Mutations in a minibinder against RNA polymerase subunit sigma-24

The target was RNA polymerase subunit sigma-24 from Planctomycetota.

Target sequence: MQPDGNSAAKFEYSALVRSLGPGLTLLARQWCDAPEDVVQEAFLKLFHQTPFPENPRAWLFKVVRRDALNASRAQSRRKKREQISRGERVNWFCDSIEESLDGELVTRALKSQPGPIREILVLRLWNELSFDEIAELAGISPRTASRRYQSGLQAIRSQLNIKLEEFTRG

Starting binder sequence: MRKMPTKEELDKEAKEIQREYDKDMDELEKEFEAILAEKGEPSYEDLLEFVQKELKIFRKFNKKYVSWILKYLQLPESEQ

Predicted structure:
């Protein structure tokens, strides 16, 4: 086994986590209530992966998306069989995001979108994936990805305009 | 009355958000390097703790960046 190849891949691991970590966490949040668990497991899987993936960026997005969707399905099955309670309305910006008015508005606007739309917004805005990359990841056409992105963006702008106008009128 | 920031102010804010993230990550990575210097290789528990701290930094960054995105989307499209 050649230590140079494995060592070089592990040095790049740290750079990937640092550059992709925030966006991957937000992506997982679009689907499940415990995105940190999903992302933590994905990073640990990559760290121990032998051989190291040739395209670790694509690998991470695929694994995180897959595992977040799986976690979402397990959550839905539990809710269906148990009580209805709304105790898990997810604030995807979590505990202190409401410390700013803009953060609260964005949280509500994004939560009003269907999960598939939120996913595309996060992939495009936070992770800067091209529509071709989004299409491959999500199993849709690039035209559909672009259309969903524009629709979601328009809906968010409309909601923010309305809410901001109400606040600024005093 | 709410005052909307200019593109220049938003660019400056984005750089400040990035700078804070880089500082937090630099500090965390120095802590981990010290562990490696002492022990040679990390235990599973060392890796888990390191990743958990990273996730907290990611959350902090995401809160600020979401707010920034909202302001950015209100600029004229010609400036985006």
């Amino acid at each position: 086994m050649q230590p140079d190849g494995n060592s070089a891949a592990k040095f790049e691991y740290s750079a990937l986590v640092r550059s992709l970590g925030p966006g991957l966490t937000l992506l997982a949040r679009q689907w499940c209530d415990a995105p940190e668990d999903v992302v933590q497991e994905a990073f640990l899987k990559l760290f121990h992966q032998t051989p190291f993936p040739e395209n670790p960026r694509a690998w991470l997005f695929k694994v995180v998306r897959r595992d977040a969707l799986n976690a979402s399905r397990a959550q839905s099955r539990r809710k269906k069989r148990e009580q209805i309670s709304r105790g898990e309305r997810v604030n995807w910006f979590c505990d202190s995001i409401e410390e700013s008015l803009d953060g609260e508005l964005v949280t509500r606007a994004l939560k009003s979108q269907p999960g598939p739309i939120r996913e595309i917004l996060v992939l495009r805005l936070w992770n800067e994936l091209s529509f071709d990359e989004i299409a491959e990841l999500a199993g849709i056409s690039p035209r559909t990805a672009s259309r969903r992105y524009q629709s979601g963006l328009q809906a968010i702008r409309s909601q923010l305009n309305i809410k901001l106008e109400e606040f600024t009128r005093g | 009355m709410r005052k909307m920031p200019t593109k220049e102010e938003l660019d400056k804010e984005a750089k400040e958000i990035q700078r804070e993230y880089d500082k937090d990550m630099d500090e965390l990575e120095k802590e981990f390097e010290a562990i490696l210097a002492e022990k040679g290789e990390p235990s599973y528990e060392d890796l888990l703790e390191f990743v958990q701290k990273e996730l907290k930094i990611f959350r902090k960054f995401n809160k600020k960046y979401v707010s920034w995105i909202l302001k950015y989307l209100q600029l004229p499209e010609s400036e985006q």

All structures and effects on binding reported here were computed, not measured.

Step 1. R59V, in binder helix 2, removed an arginine that formed a salt bridge with target E36 while lying near the like-charged target R29. The mutation was predicted to impair binding and was dropped. Valine only grazed target T25 and E36, and binder E77 and Q80 lost their links to target R157. The E36 salt bridge may have outweighed any repulsion from R29.

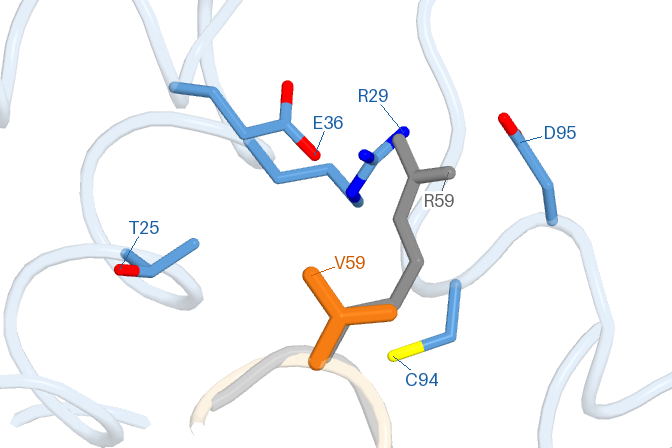
R59V, with the old side chain in gray, the new one in orange and target T25, R29 and E36 in blue. Dashes in these pictures mark polar contacts in a single prediction; the discussion ignores those that don't recur across predictions.

Step 2. L55M replaced a helix 2 leucine that lay against target E36, V39 and Q40. The binder was expected to bind as before, so the starting design remained the parent. Methionine kept the E36 and Q40 contacts, suggesting that V39 contributed little.

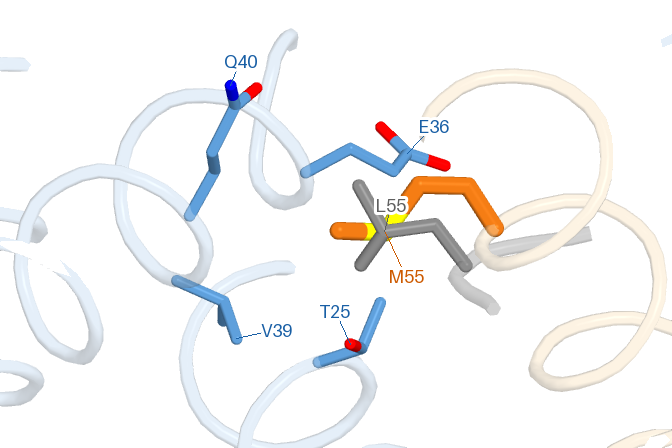
L55M beside target T25, E36, V39 and Q40.

Step 3. L55N changed the same leucine, and F58Y changed a helix 2 phenylalanine resting on target V17, G21, P22 and F43. In the model, the variant looked neither better nor worse than the parent and was not kept. Asparagine retained only E36, and tyrosine only G21 and P22, so the broader original packing seemed dispensable.

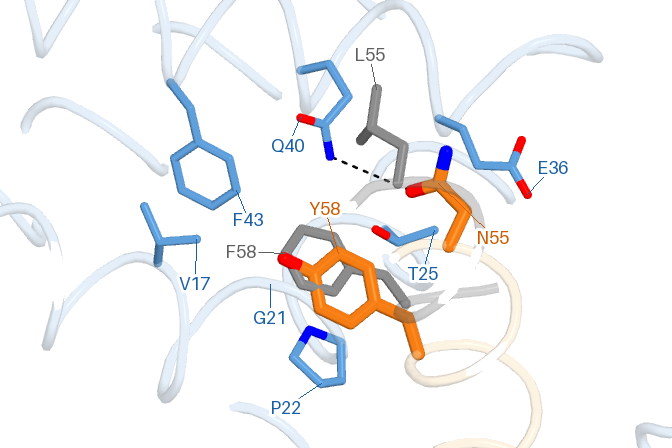
L55N and F58Y with target V17, G21, P22, E36, Q40 and F43.

Step 4. L48Q and I69T placed polar side chains in helix 2, where L48 had skimmed target Q40 and L44 and I69 had packed against target L125 and W126. The pair was predicted to improve binding and was carried forward. Glutamine stayed at the margin of target Q40, whereas threonine both packed against W126 and hydrogen-bonded to it. Binder N62 and V66 also reached target L26. The new hydrogen bond offered a plausible explanation, although neither mutation was tested alone.

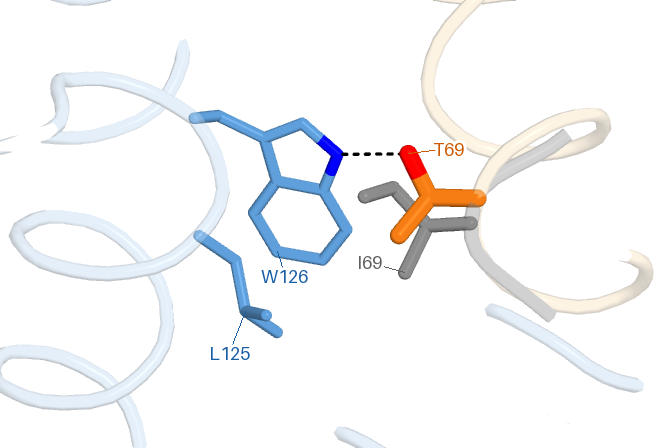
I69T beside target L125 and W126.

Step 5. Y21A truncated a helix 1 tyrosine that hydrogen-bonded to the backbone of target R18 and lay against R18 and P22. The binder was expected to bind more loosely, and tyrosine was retained. Alanine made no lasting contact, the binder shifted, and its F61 and Y65 left target P22 and W126, respectively. The tyrosine ring and hydroxyl probably helped hold the binder in position.

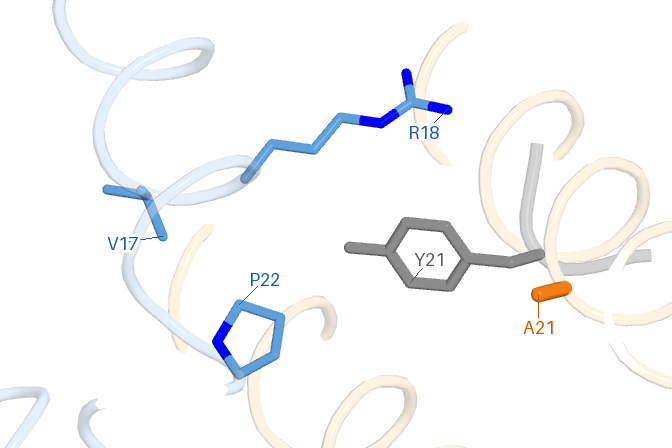
Y21A near target V17, R18 and P22.

Step 6. Y65L and L70G shrank two helix 2 residues, of which Y65 had contacted target W126 and L70 had contacted target V106 and L160. The modelled variant looked like a better binder and became the parent. Leucine kept the W126 contact, while glycine hardly reached the target. The binder moved, bringing its V66, K71 and L73 onto target G103, D102 and L160, respectively. Glycine usually destabilizes a helix, but the pair's reduced bulk may have allowed a better fit.

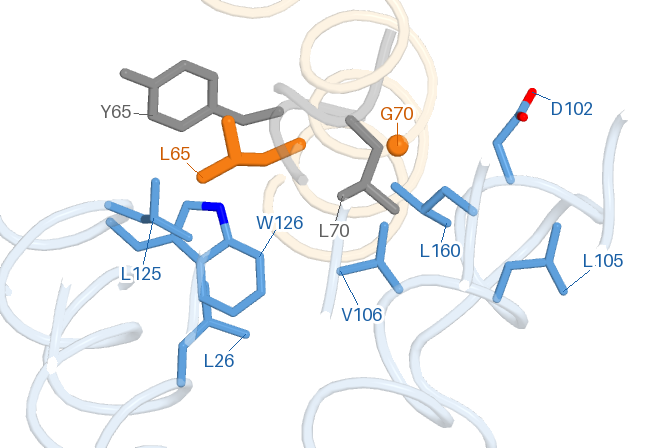
Y65L and L70G with target D102, V106, W126 and L160.

Step 7. M4L altered a loop methionine that touched target L164, and Q48L reverted the glutamine that brushed target Q40 and L44. The mutations had no apparent effect on predicted binding and were dropped. Binder L4 had no stable partner, while L48 packed against Q40. Unless opposing effects cancelled, this pointed to I69T as the more useful mutation in step 4.

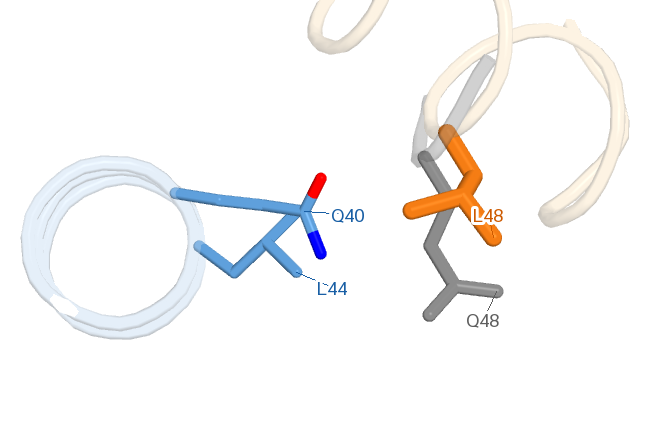
Q48L beside target Q40 and L44.

Step 8. L47F and T69Y introduced aromatic rings into helix 2, replacing the leucine that met target F47 and the threonine bonded to target W126. Binding was predicted to loosen, and the parent was kept. The new phenylalanine met target L44 instead. Tyrosine packed against target L125 and W126 but hydrogen-bonded to the L125 backbone. Losing either the F47 contact or the W126 hydrogen bond could have accounted for the decline.

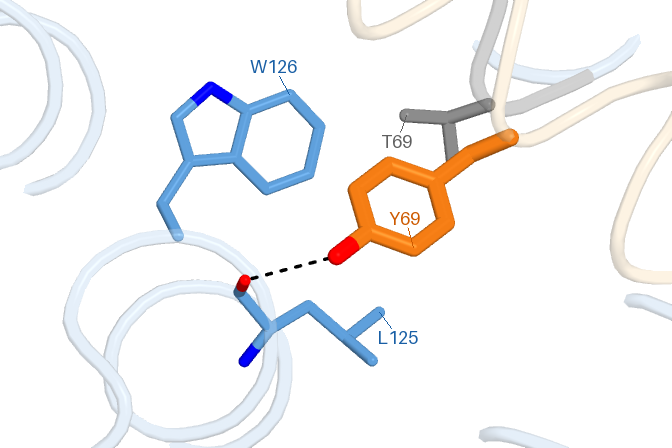
T69Y beside target L125 and W126.

Step 9. L47M again replaced the leucine on target F47, while F58L replaced the ring on target V17, G21, P22 and F43. The computed variant looked like a worse binder than the parent and was discarded. Methionine found no steady contact, and leucine kept only G21 and P22. Because the same reduced contacts at position 58 were tolerated in step 3, the loss at position 47 seemed the likelier cause, though it was not isolated.

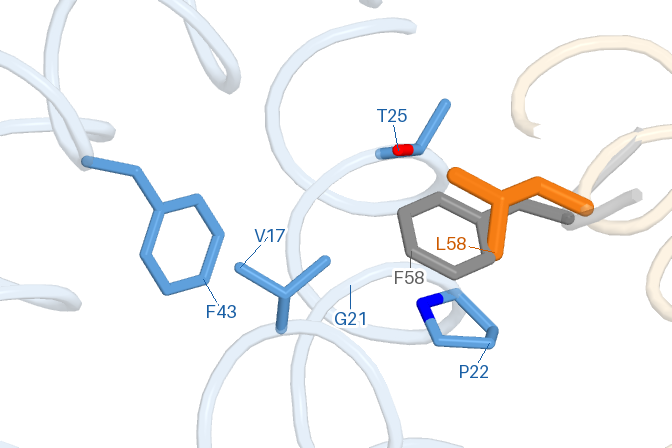
F58L among target V17, G21, P22 and F43.

Step 10. F58A, made alone, removed that same ring from target V17, G21, P22 and F43. It was predicted to improve binding and was carried forward. Alanine touched only P22, but binder E41 gained a salt bridge with target K10, binder E29 a hydrogen bond to target S14, and binder Q48 a backbone hydrogen bond with target Q40. Binder D22 lost its backbone hydrogen bond with target R18. A very small side chain may have let neighboring residues settle in a way that leucine and the aromatic rings did not.

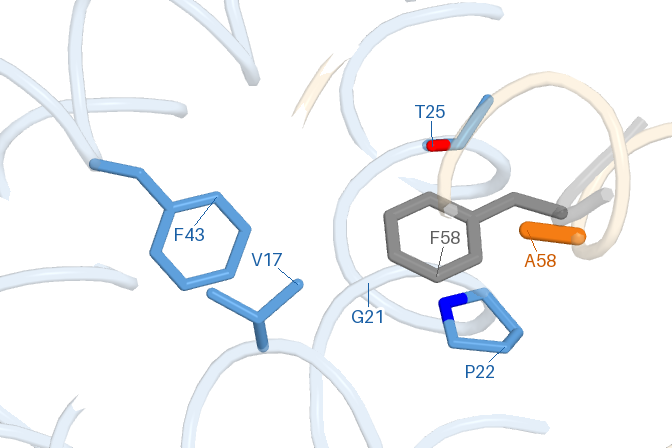
F58A among target V17, G21, P22 and F43.

Step 11. L47I and E54A changed helix 2 residues that rested on target F47 and V17, respectively. The binder was expected to bind as before, and neither was adopted. Isoleucine held F47 and added target L44, while alanine scarcely reached V17. Alongside steps 8 and 9, this suggested that position 47 tolerated change if the F47 contact survived.

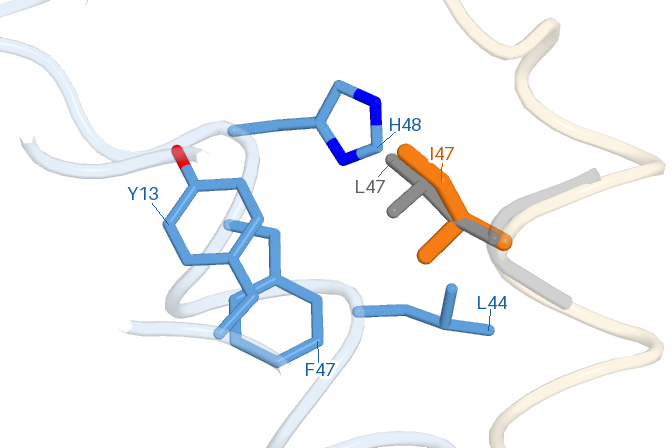
L47I with target Y13, L44, F47 and H48.

Step 12. D22V in helix 1 and R59K in helix 2 replaced the salt-bridge partners of target R18 and E36, respectively. The modelled variant looked no better or worse than the parent, which was retained. Both new side chains made only marginal contact. Binder D26 and E29 may have sufficed to pair with R18. Lysine preserved the positive charge that valine had removed in step 1, so charge may have mattered more at position 59 than a close salt bridge.

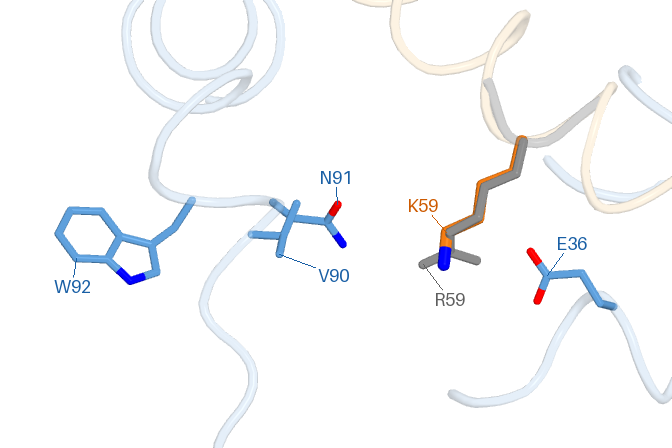
R59K near target E36, V90, N91 and W92.

Step 13. R2L replaced a loop arginine paired with target D102, and V66M lengthened a helix 2 valine nestled among target W92, G103, V106 and W126. The pair appeared to leave predicted binding unchanged and was dropped. Leucine made no persistent contact, and methionine kept only V106 and W126. The salt bridge, close to a probably mobile chain end, seemed to add little.

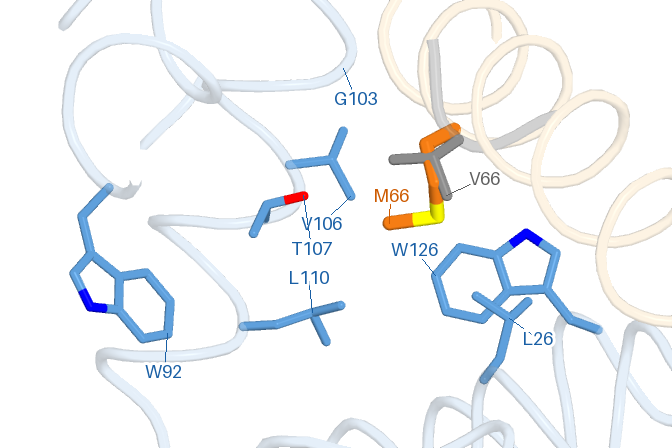
V66M among target W92, G103, V106 and W126.

Step 14. Y44L removed a helix 2 ring lying on target L44 and H48, and V66I enlarged the same valine as in step 13. The binder was predicted to bind about as well as the parent, which stayed in place. The new leucine only brushed L44 and H48, and isoleucine contacted target G103 and W126. Valine, methionine and isoleucine all reached W126, which may explain the tolerance at position 66.

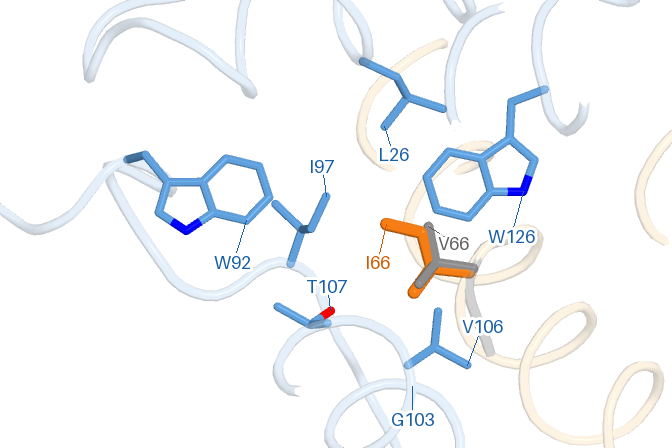
V66I among target W92, G103, V106 and W126.

Step 15. K63E and S67D added acids to helix 2, where K63 had leaned on target W92 and S67 had hydrogen-bonded to the backbone of target E99. In the prediction, the variant looked equivalent to the parent and was not kept. Glutamate touched target F93 and hydrogen-bonded to target S96, while aspartate bonded to target S100 and the G103 backbone. Repulsion from nearby target D102 and loss of the salt bridge to target K10 may have offset these gains.

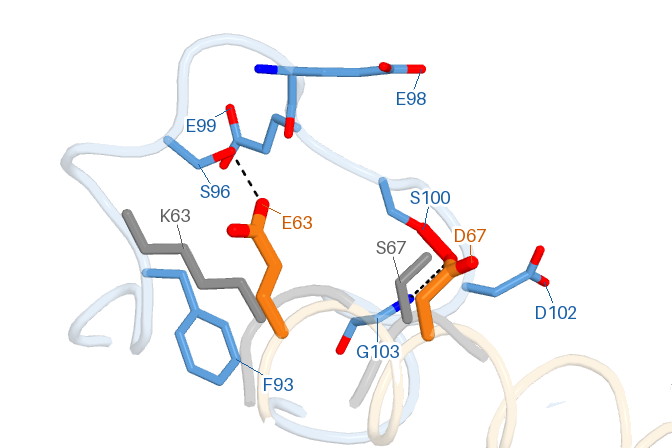
K63E and S67D with target F93, S96, E99, S100, D102 and G103.

The best design was the step 10 variant, which carried L48Q, F58A, Y65L, I69T and L70G. It was predicted to bind far better than the starting design, and its interface was modelled with confidence.

Final binder sequence: MRKMPTKEELDKEAKEIQREYDKDMDELEKEFEAILAEKGEPSYEDLQEFVQKELKIARKFNKKLVSWTGKYLQLPESEQ

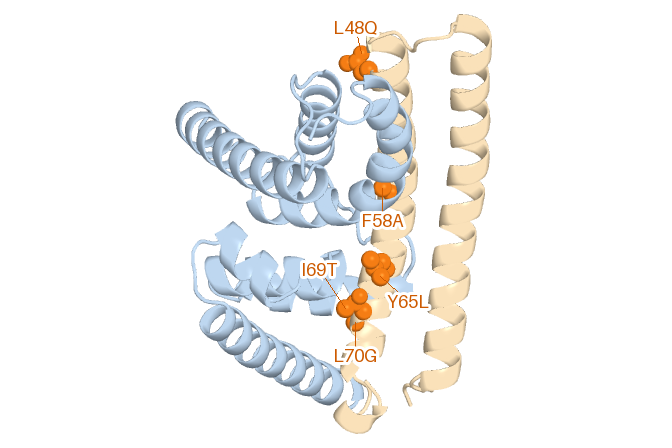
The final complex, with the target in pale blue, the binder in pale orange and side chains that differ from the start as orange spheres.

On binder helix 1, the predictions favored tyrosine at 21 against target R18 and P22, with acidic residues around R18, of which binder D22 seemed expendable. On helix 2, they favored leucine or isoleucine at 47 against target F47, alanine at 58 beside target P22, and a positive charge at 59 near target E36. Around target W126, the preferred combination was leucine at 65, a medium-sized hydrophobic residue at 66 and a hydrogen-bonding threonine at 69, with glycine nearby at 70. The predictions argued against truncating Y21 or placing an uncharged valine at 59. Less directly, since the evidence came from paired mutations, they also disfavored a bulky ring at 69 and side chains at 47 that lost contact with target F47.